Interviewer: The target is prephenate dehydratase from Pseudomonadota, possibly a single domain of it: MVLAKRNNSDEIKTVATHPAPQSLVAHQYDKIFANSNADAAVLCKAERADACITTLVAAKRYELNIVKKFGQVPMAFLLHSLKSAHHEAI

The starting design is a 68-residue minibinder: MNTFFKKSKKFIIVQMMGSLPELKKEAFKIEKEIDKEYPEFELTEIIFVSDDELIDLVEETFYNLILN

Co-folded model of the target and the binder:
């Protein structure tokens, strides 16, 4: 996970982030919530935020400058599905 | 610890960031809460990751399931 910004951005006031990693945003910044870590990088590239919390992969994909590296950050994903008895529900 | 919950007609996704002991404890707690609140749903996947490439892959996969 990284904090990244555009090359031509001097001051950071707003940081795009998905809600799950939002505690990586330092207290002084305003958060802009994104739909994913990749979407946070898109918002930053599109000048909707000054910087973003995103993955190293997404930061490289969108050619953002890495301001800070957090390293490997543990995450959990839980997926729940309808029980098979509900497969005919609309 | 920040816990993100998203529900559609067919799926419930929970995403959390924290230390592995905290994630396991919170996952156990949330599983019990969802079983009580949403008995028509069952846990089908639990994934613990820390690698950025895997985080992006899992996030994209689960987000696409929730498109409806």

How does it sit?

Designer: Its second and third strands form backbone hydrogen bonds along the target's stretch from Pro74 to Lys83. Its first helix lies against target Ala76, Leu78 and His80, and its second against Phe77, Leu79 and the region around Thr55. All structures and outcomes here are predictions, with no measured affinity behind them.

Interviewer: The first trial puts tyrosine in place of binder Ile12 and isoleucine in place of Leu65. What happens?

Designer: Ile12 rests on target His80 and pairs with its backbone, while Leu65 touches target Leu79. The pair is predicted to be neutral. Tyrosine keeps the His80 contacts, though Ile65 only grazes Leu79. The starting design remains the parent, the running best on which each trial builds.

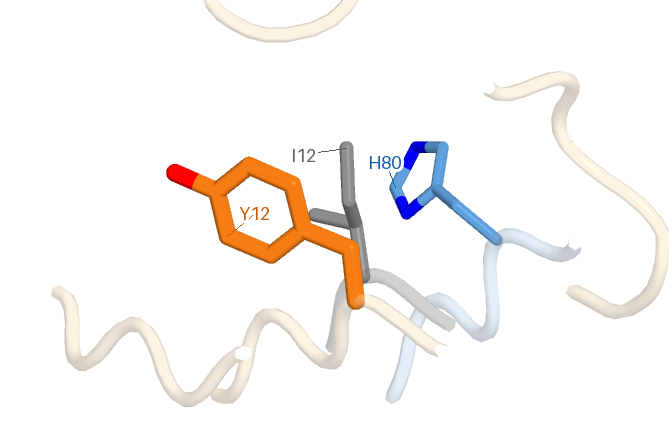
Tyrosine in place of Ile12 beside target His80, with the old side chain gray, the new one orange and target residues blue. The close-ups each come from a single predicted structure, whose polar contacts are dashed; the text goes by what most predictions agree on, which may be fewer bonds.

Interviewer: What about asparagine in place of Phe11, with valine in place of Ile13?

Designer: Phe11 lies on target Leu79 and Ser81; Ile13 hardly reaches the target. The score is about level. Asn11 still meets Leu79 and hydrogen-bonds to Ser81 and the His80 backbone, perhaps compensating for the lost ring.

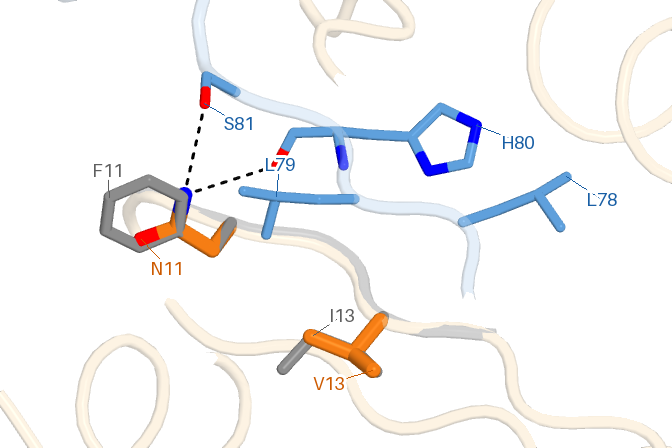
Asparagine in place of Phe11 and valine in place of Ile13, near target Leu78 to Ser81.

Interviewer: And tyrosine in place of Asp52?

Designer: Asp52, in the second helix, touches target Thr55 and hydrogen-bonds to the backbone of Met1 and Leu56. The swap is predicted to be strongly deleterious, and no reliable complex emerges. A bulky ring probably cannot stand in for a compact carboxylate accepting those bonds.

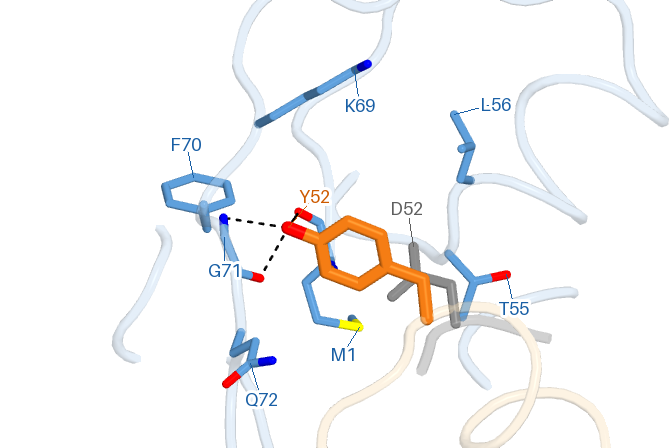
Tyrosine in place of Asp52, with target Met1, Thr55 and Leu56.

Interviewer: Threonine in place of Val58?

Designer: Val58 sits against target Phe77. This design is far inferior by the score, with no trustworthy placement. Threonine has nearly valine's shape, so the likely cost is a hydroxyl in a nonpolar spot.

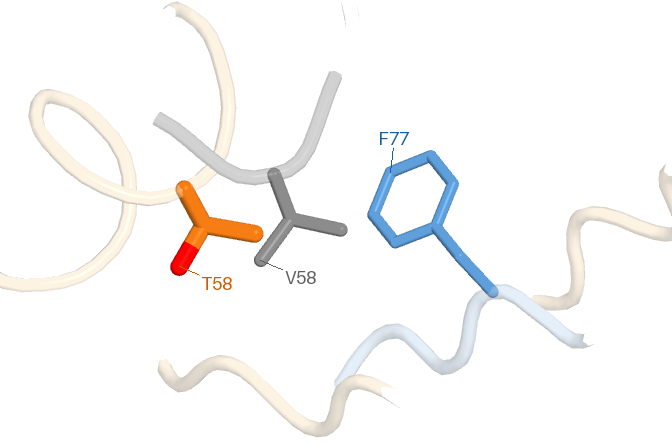
Threonine in place of Val58, beside target Phe77.

Interviewer: Isoleucine in place of Glu31?

Designer: Glu31, in the first helix, has no consistent target contact. The swap is predicted to be beneficial and is carried forward. Ile31 meets target Leu78, as do binder Val14, Met16 and Ile30, while Ala27 and Leu43 lose that contact. A hydrocarbon presumably covers leucine better than a charged group does.

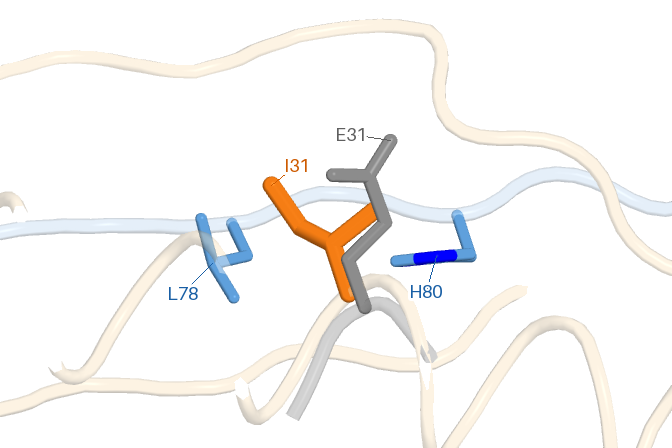
Isoleucine in place of Glu31, near target Leu78 and His80.

Interviewer: How about tyrosine in place of Phe11 and serine in place of Asp56?

Designer: Phe11 touches target Leu79 and Ser81, and Asp56 hydrogen-bonds to target Thr55. The result is inferior by the score. Tyr11 keeps the ring's contacts; Ser56 touches Thr55 and Val57 but loses the bond. That loss may matter, although new bonds appear elsewhere and neither swap is isolated.

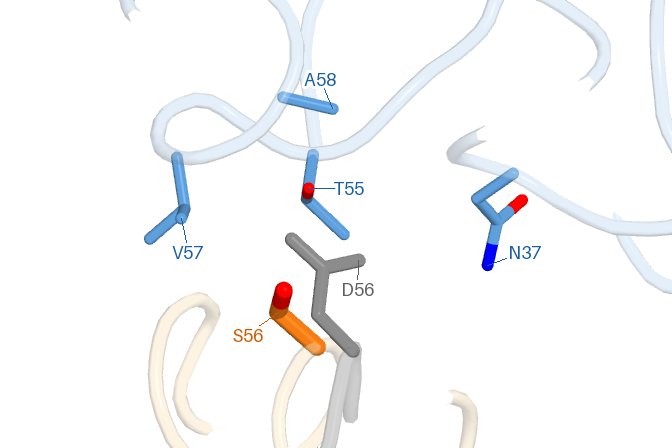
Serine in place of Asp56, near target Thr55 and Val57.

Interviewer: Tyrosine in place of Phe4?

Designer: Phe4, on the first strand, leans on target His18 and Pro19. The prediction is neutral. Tyrosine keeps both contacts, and its hydroxyl seems to add little.

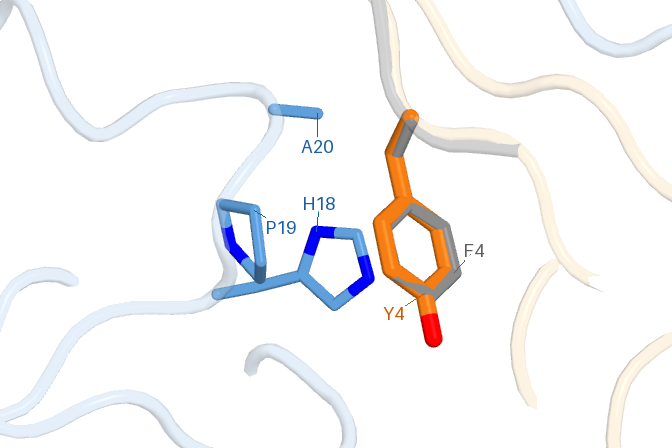
Tyrosine in place of Phe4, beside target His18 and Pro19.

Interviewer: Arginine in place of Asn2?

Designer: Asn2 is a loop residue touching target Gln22. By the score, the new design is far inferior. Arginine still touches Gln22, and binder Glu40 loses a contact with target His86. The contacts do not explain so large a drop.

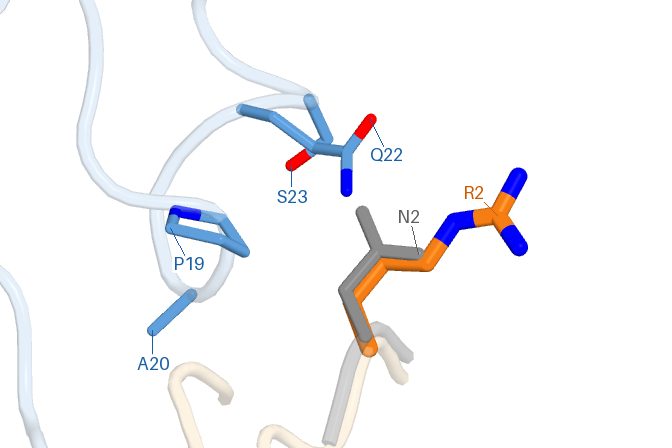
Arginine in place of Asn2, near target Ala20, Gln22 and Ser23.

Interviewer: Tyrosine in place of Phe62?

Designer: Phe62 spans target Phe77 and Leu79. The score hardly moves. Tyrosine covers the same pair, suggesting that the ring does the work.

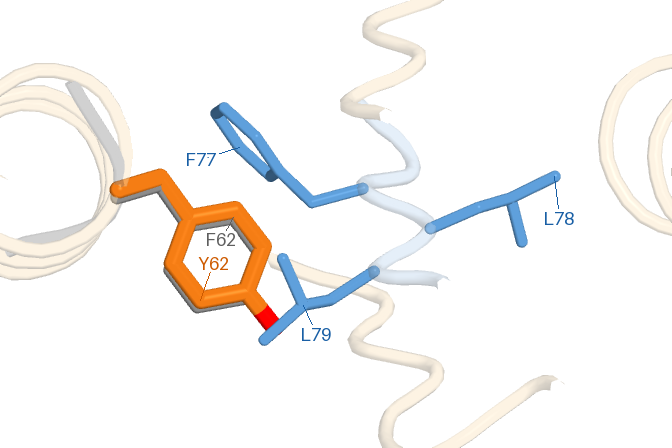
Tyrosine in place of Phe62, over target Phe77 and Leu79.

Interviewer: What does lysine do in place of both Gln15 and Glu45?

Designer: Gln15 meets target His18, Ala20 and Phe77; Glu45 touches target Leu79 and pairs with its backbone. Together the swaps are predicted to be strongly deleterious. Those contacts persist, and Lys15 adds a bond to His18, but binder Glu59 loses its bond to the target Asn37 side chain. Added positive charge may be unwelcome, though neither lysine can be singled out.

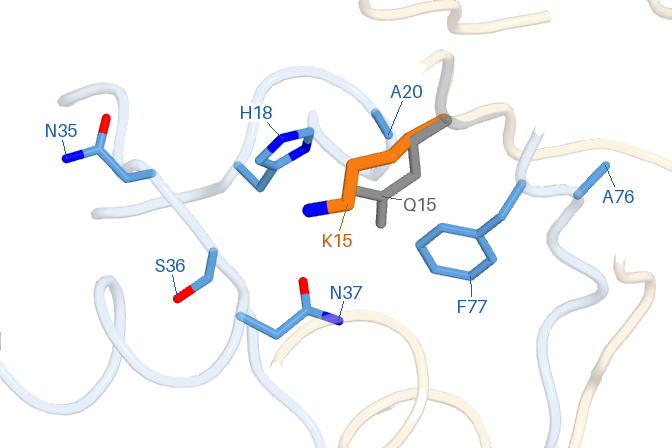
Lysine in place of Gln15, near target His18, Ala20 and Phe77.

Interviewer: Glutamine in place of Ile34, and serine in place of Leu43?

Designer: Both old residues touch target His80. The outcome is about even with the parent. Gln34 keeps that contact, Ser43 nearly loses it, and binder Ala27 takes over from Ile31 on target Leu78. The histidine's surroundings apparently tolerate polar groups.

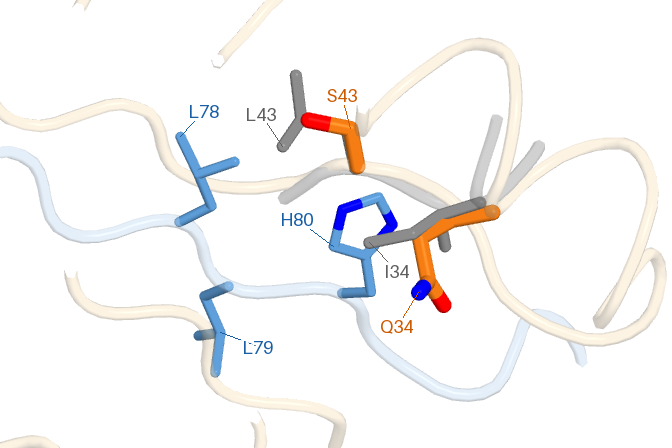
Glutamine in place of Ile34 and serine in place of Leu43, near target Leu78 to His80.

Interviewer: Phenylalanine in place of Ser50?

Designer: Ser50, in a loop, only brushes target Gln72, Val73 and Pro74. The swap is predicted to be deleterious. The ring does reach Pro74, but its bulk may suit this loop poorly.

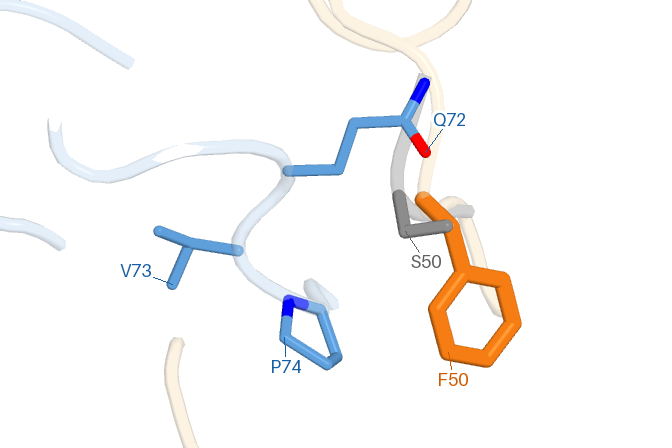
Phenylalanine in place of Ser50, near target Gln72 to Pro74.

Interviewer: Leucine in place of Pro39?

Designer: Pro39 bonds to target Lys83 through its own backbone. This comes out neutral in the prediction. Leucine keeps the bond, which probably asks little of the side chain.

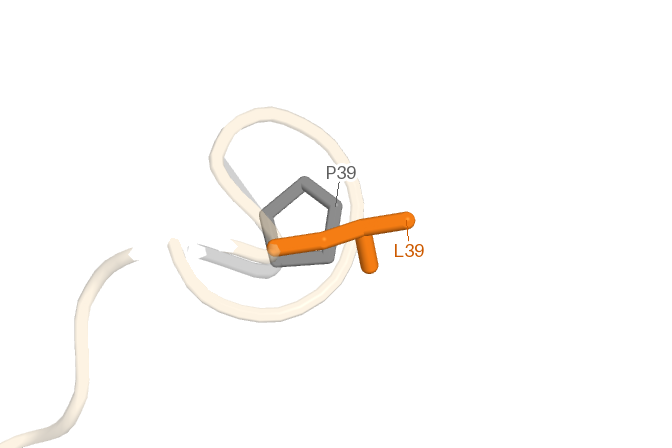
Leucine in place of Pro39, with no target residue close enough to draw.

Interviewer: Alanine in place of Met17, with threonine in place of Val49?

Designer: Met17 touches target Pro21, Leu24, Val73 and Met75. Val49 touches target Phe77 and pairs with the Met75 backbone. The design is superior by the score and becomes the parent, retaining Ile31. Ala17 meets Ala20, Pro21 and Met75, while Thr49 keeps the backbone bond but leaves Phe77. Binder Ile55 now reaches Phe77, and Gln15 bonds to target His18. The smaller residue may let the strand settle better, but the swaps cannot be credited separately.

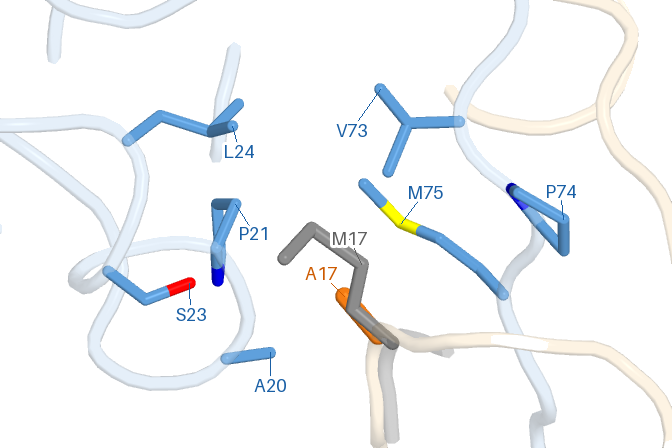
Alanine in place of Met17, near target Ala20, Pro21 and Met75.

Interviewer: Alanine in place of Ser50?

Designer: In this parent, Ser50 touches target Gln72. The swap is predicted to be neutral. Alanine keeps Gln72 and adds Pro74, so small size seems to matter more than the hydroxyl.

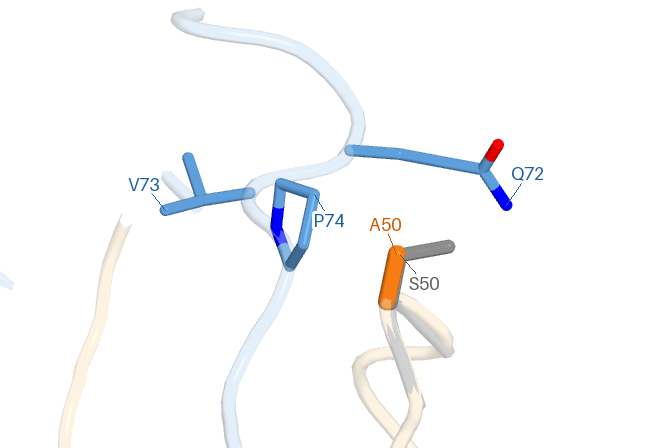
Alanine in place of Ser50, near target Gln72 to Pro74.

Interviewer: And tyrosine in place of Phe4, on this parent?

Designer: Phe4 still rests on target His18 and Pro19. Again the score is essentially unchanged, as are those contacts. Either ring appears to serve.

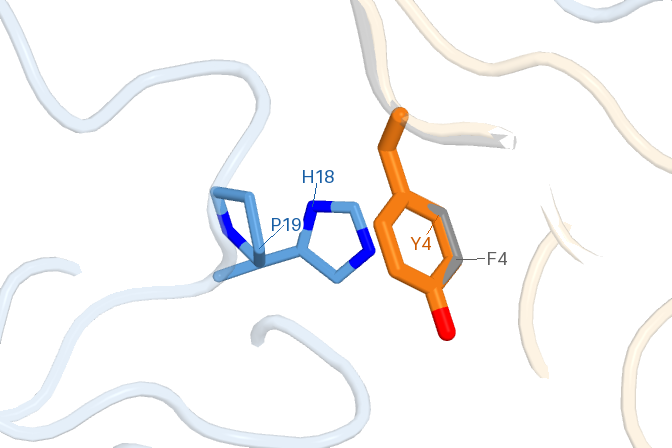
Tyrosine in place of Phe4, against target His18 and Pro19.

Interviewer: Isoleucine in place of Val58?

Designer: Val58 still meets target Phe77. The predicted effect is neutral, and isoleucine holds the contact. Set beside threonine, this suggests the position accepts a little more bulk but needs to stay nonpolar.

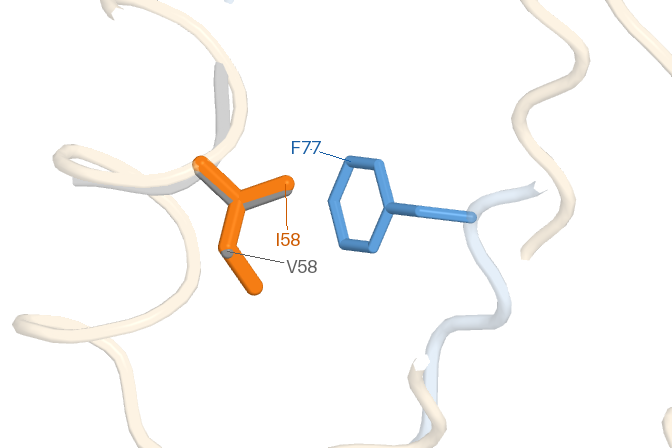
Isoleucine in place of Val58, beside target Phe77.

Interviewer: Glycine in place of Ala17, and serine in place of Asp35?

Designer: Ala17 contacts target Ala20, Pro21 and Met75, while Asp35 skims target His80. The pair is far inferior by the score. Gly17 keeps only faint contacts, and Ser35 has no consistent one. Glycine plausibly leaves a gap and loosens the strand, although the serine may contribute.

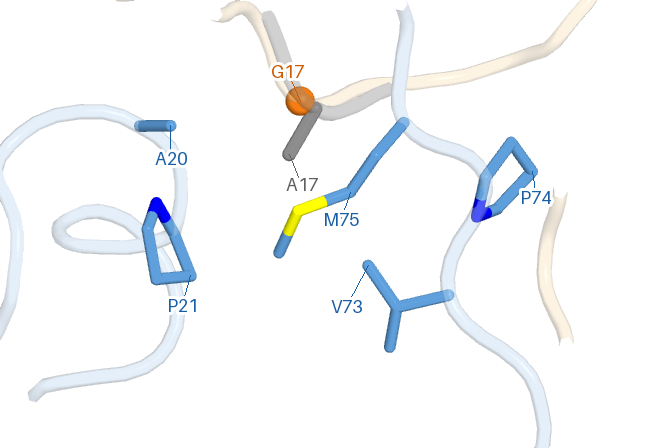
Glycine in place of Ala17, near target Ala20, Pro21 and Met75.

Interviewer: Serine in place of Ala27?

Designer: Ala27 now only grazes target Leu78. The swap is predicted to be neutral. Serine lightly brushes Ala76 and Leu78, probably too peripheral to matter.

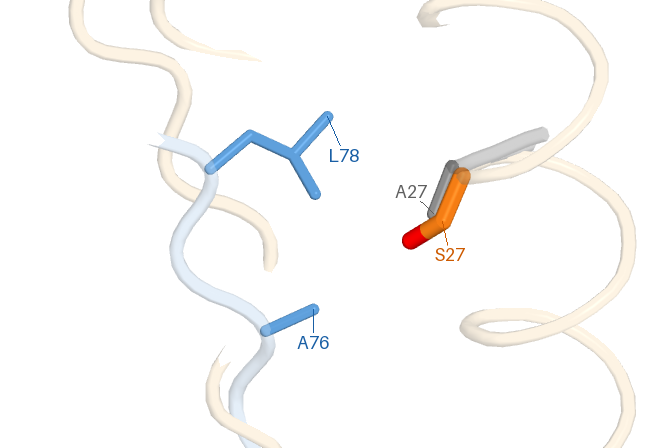
Serine in place of Ala27, near target Ala76 and Leu78.

Interviewer: Which design is best overall?

Designer: The one with isoleucine in place of Glu31, alanine in place of Met17 and threonine in place of Val49. It is far superior to the start by the score, with a confidently predicted interface.

Its sequence is: MNTFFKKSKKFIIVQMAGSLPELKKEAFKIIKEIDKEYPEFELTEIIFTSDDELIDLVEETFYNLILN

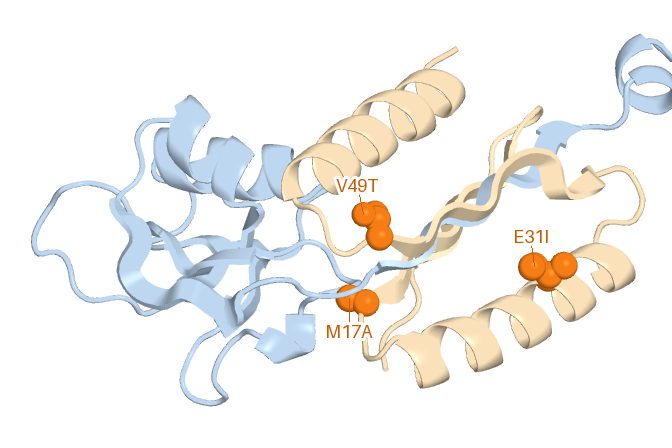
The whole final complex, target pale blue and binder pale orange, with side chains that differ from the start as orange spheres.

Interviewer: What does this target want from a binder?

Designer: The predictions favor two binder strands bonded to the target backbone from Pro74 to Lys83, with nonpolar side chains covering that stretch. That means isoleucine at binder position 31 against target Leu78, valine or isoleucine at 58 against Phe77, and an aromatic ring at 62 over Phe77 and Leu79. Either tested ring serves at 4, against target His18 and Pro19.

They also favor keeping binder Asp52, and probably Asp56, near target Thr55, along with Asn2 and a small residue at 50. Alanine at 17 is favored in combination with threonine at 49.

They argue against tyrosine at 52, phenylalanine at 50, threonine at 58 and arginine at 2. Glycine at 17 and lysines at 15 and 45 are also suspect, though that evidence comes only from paired swaps.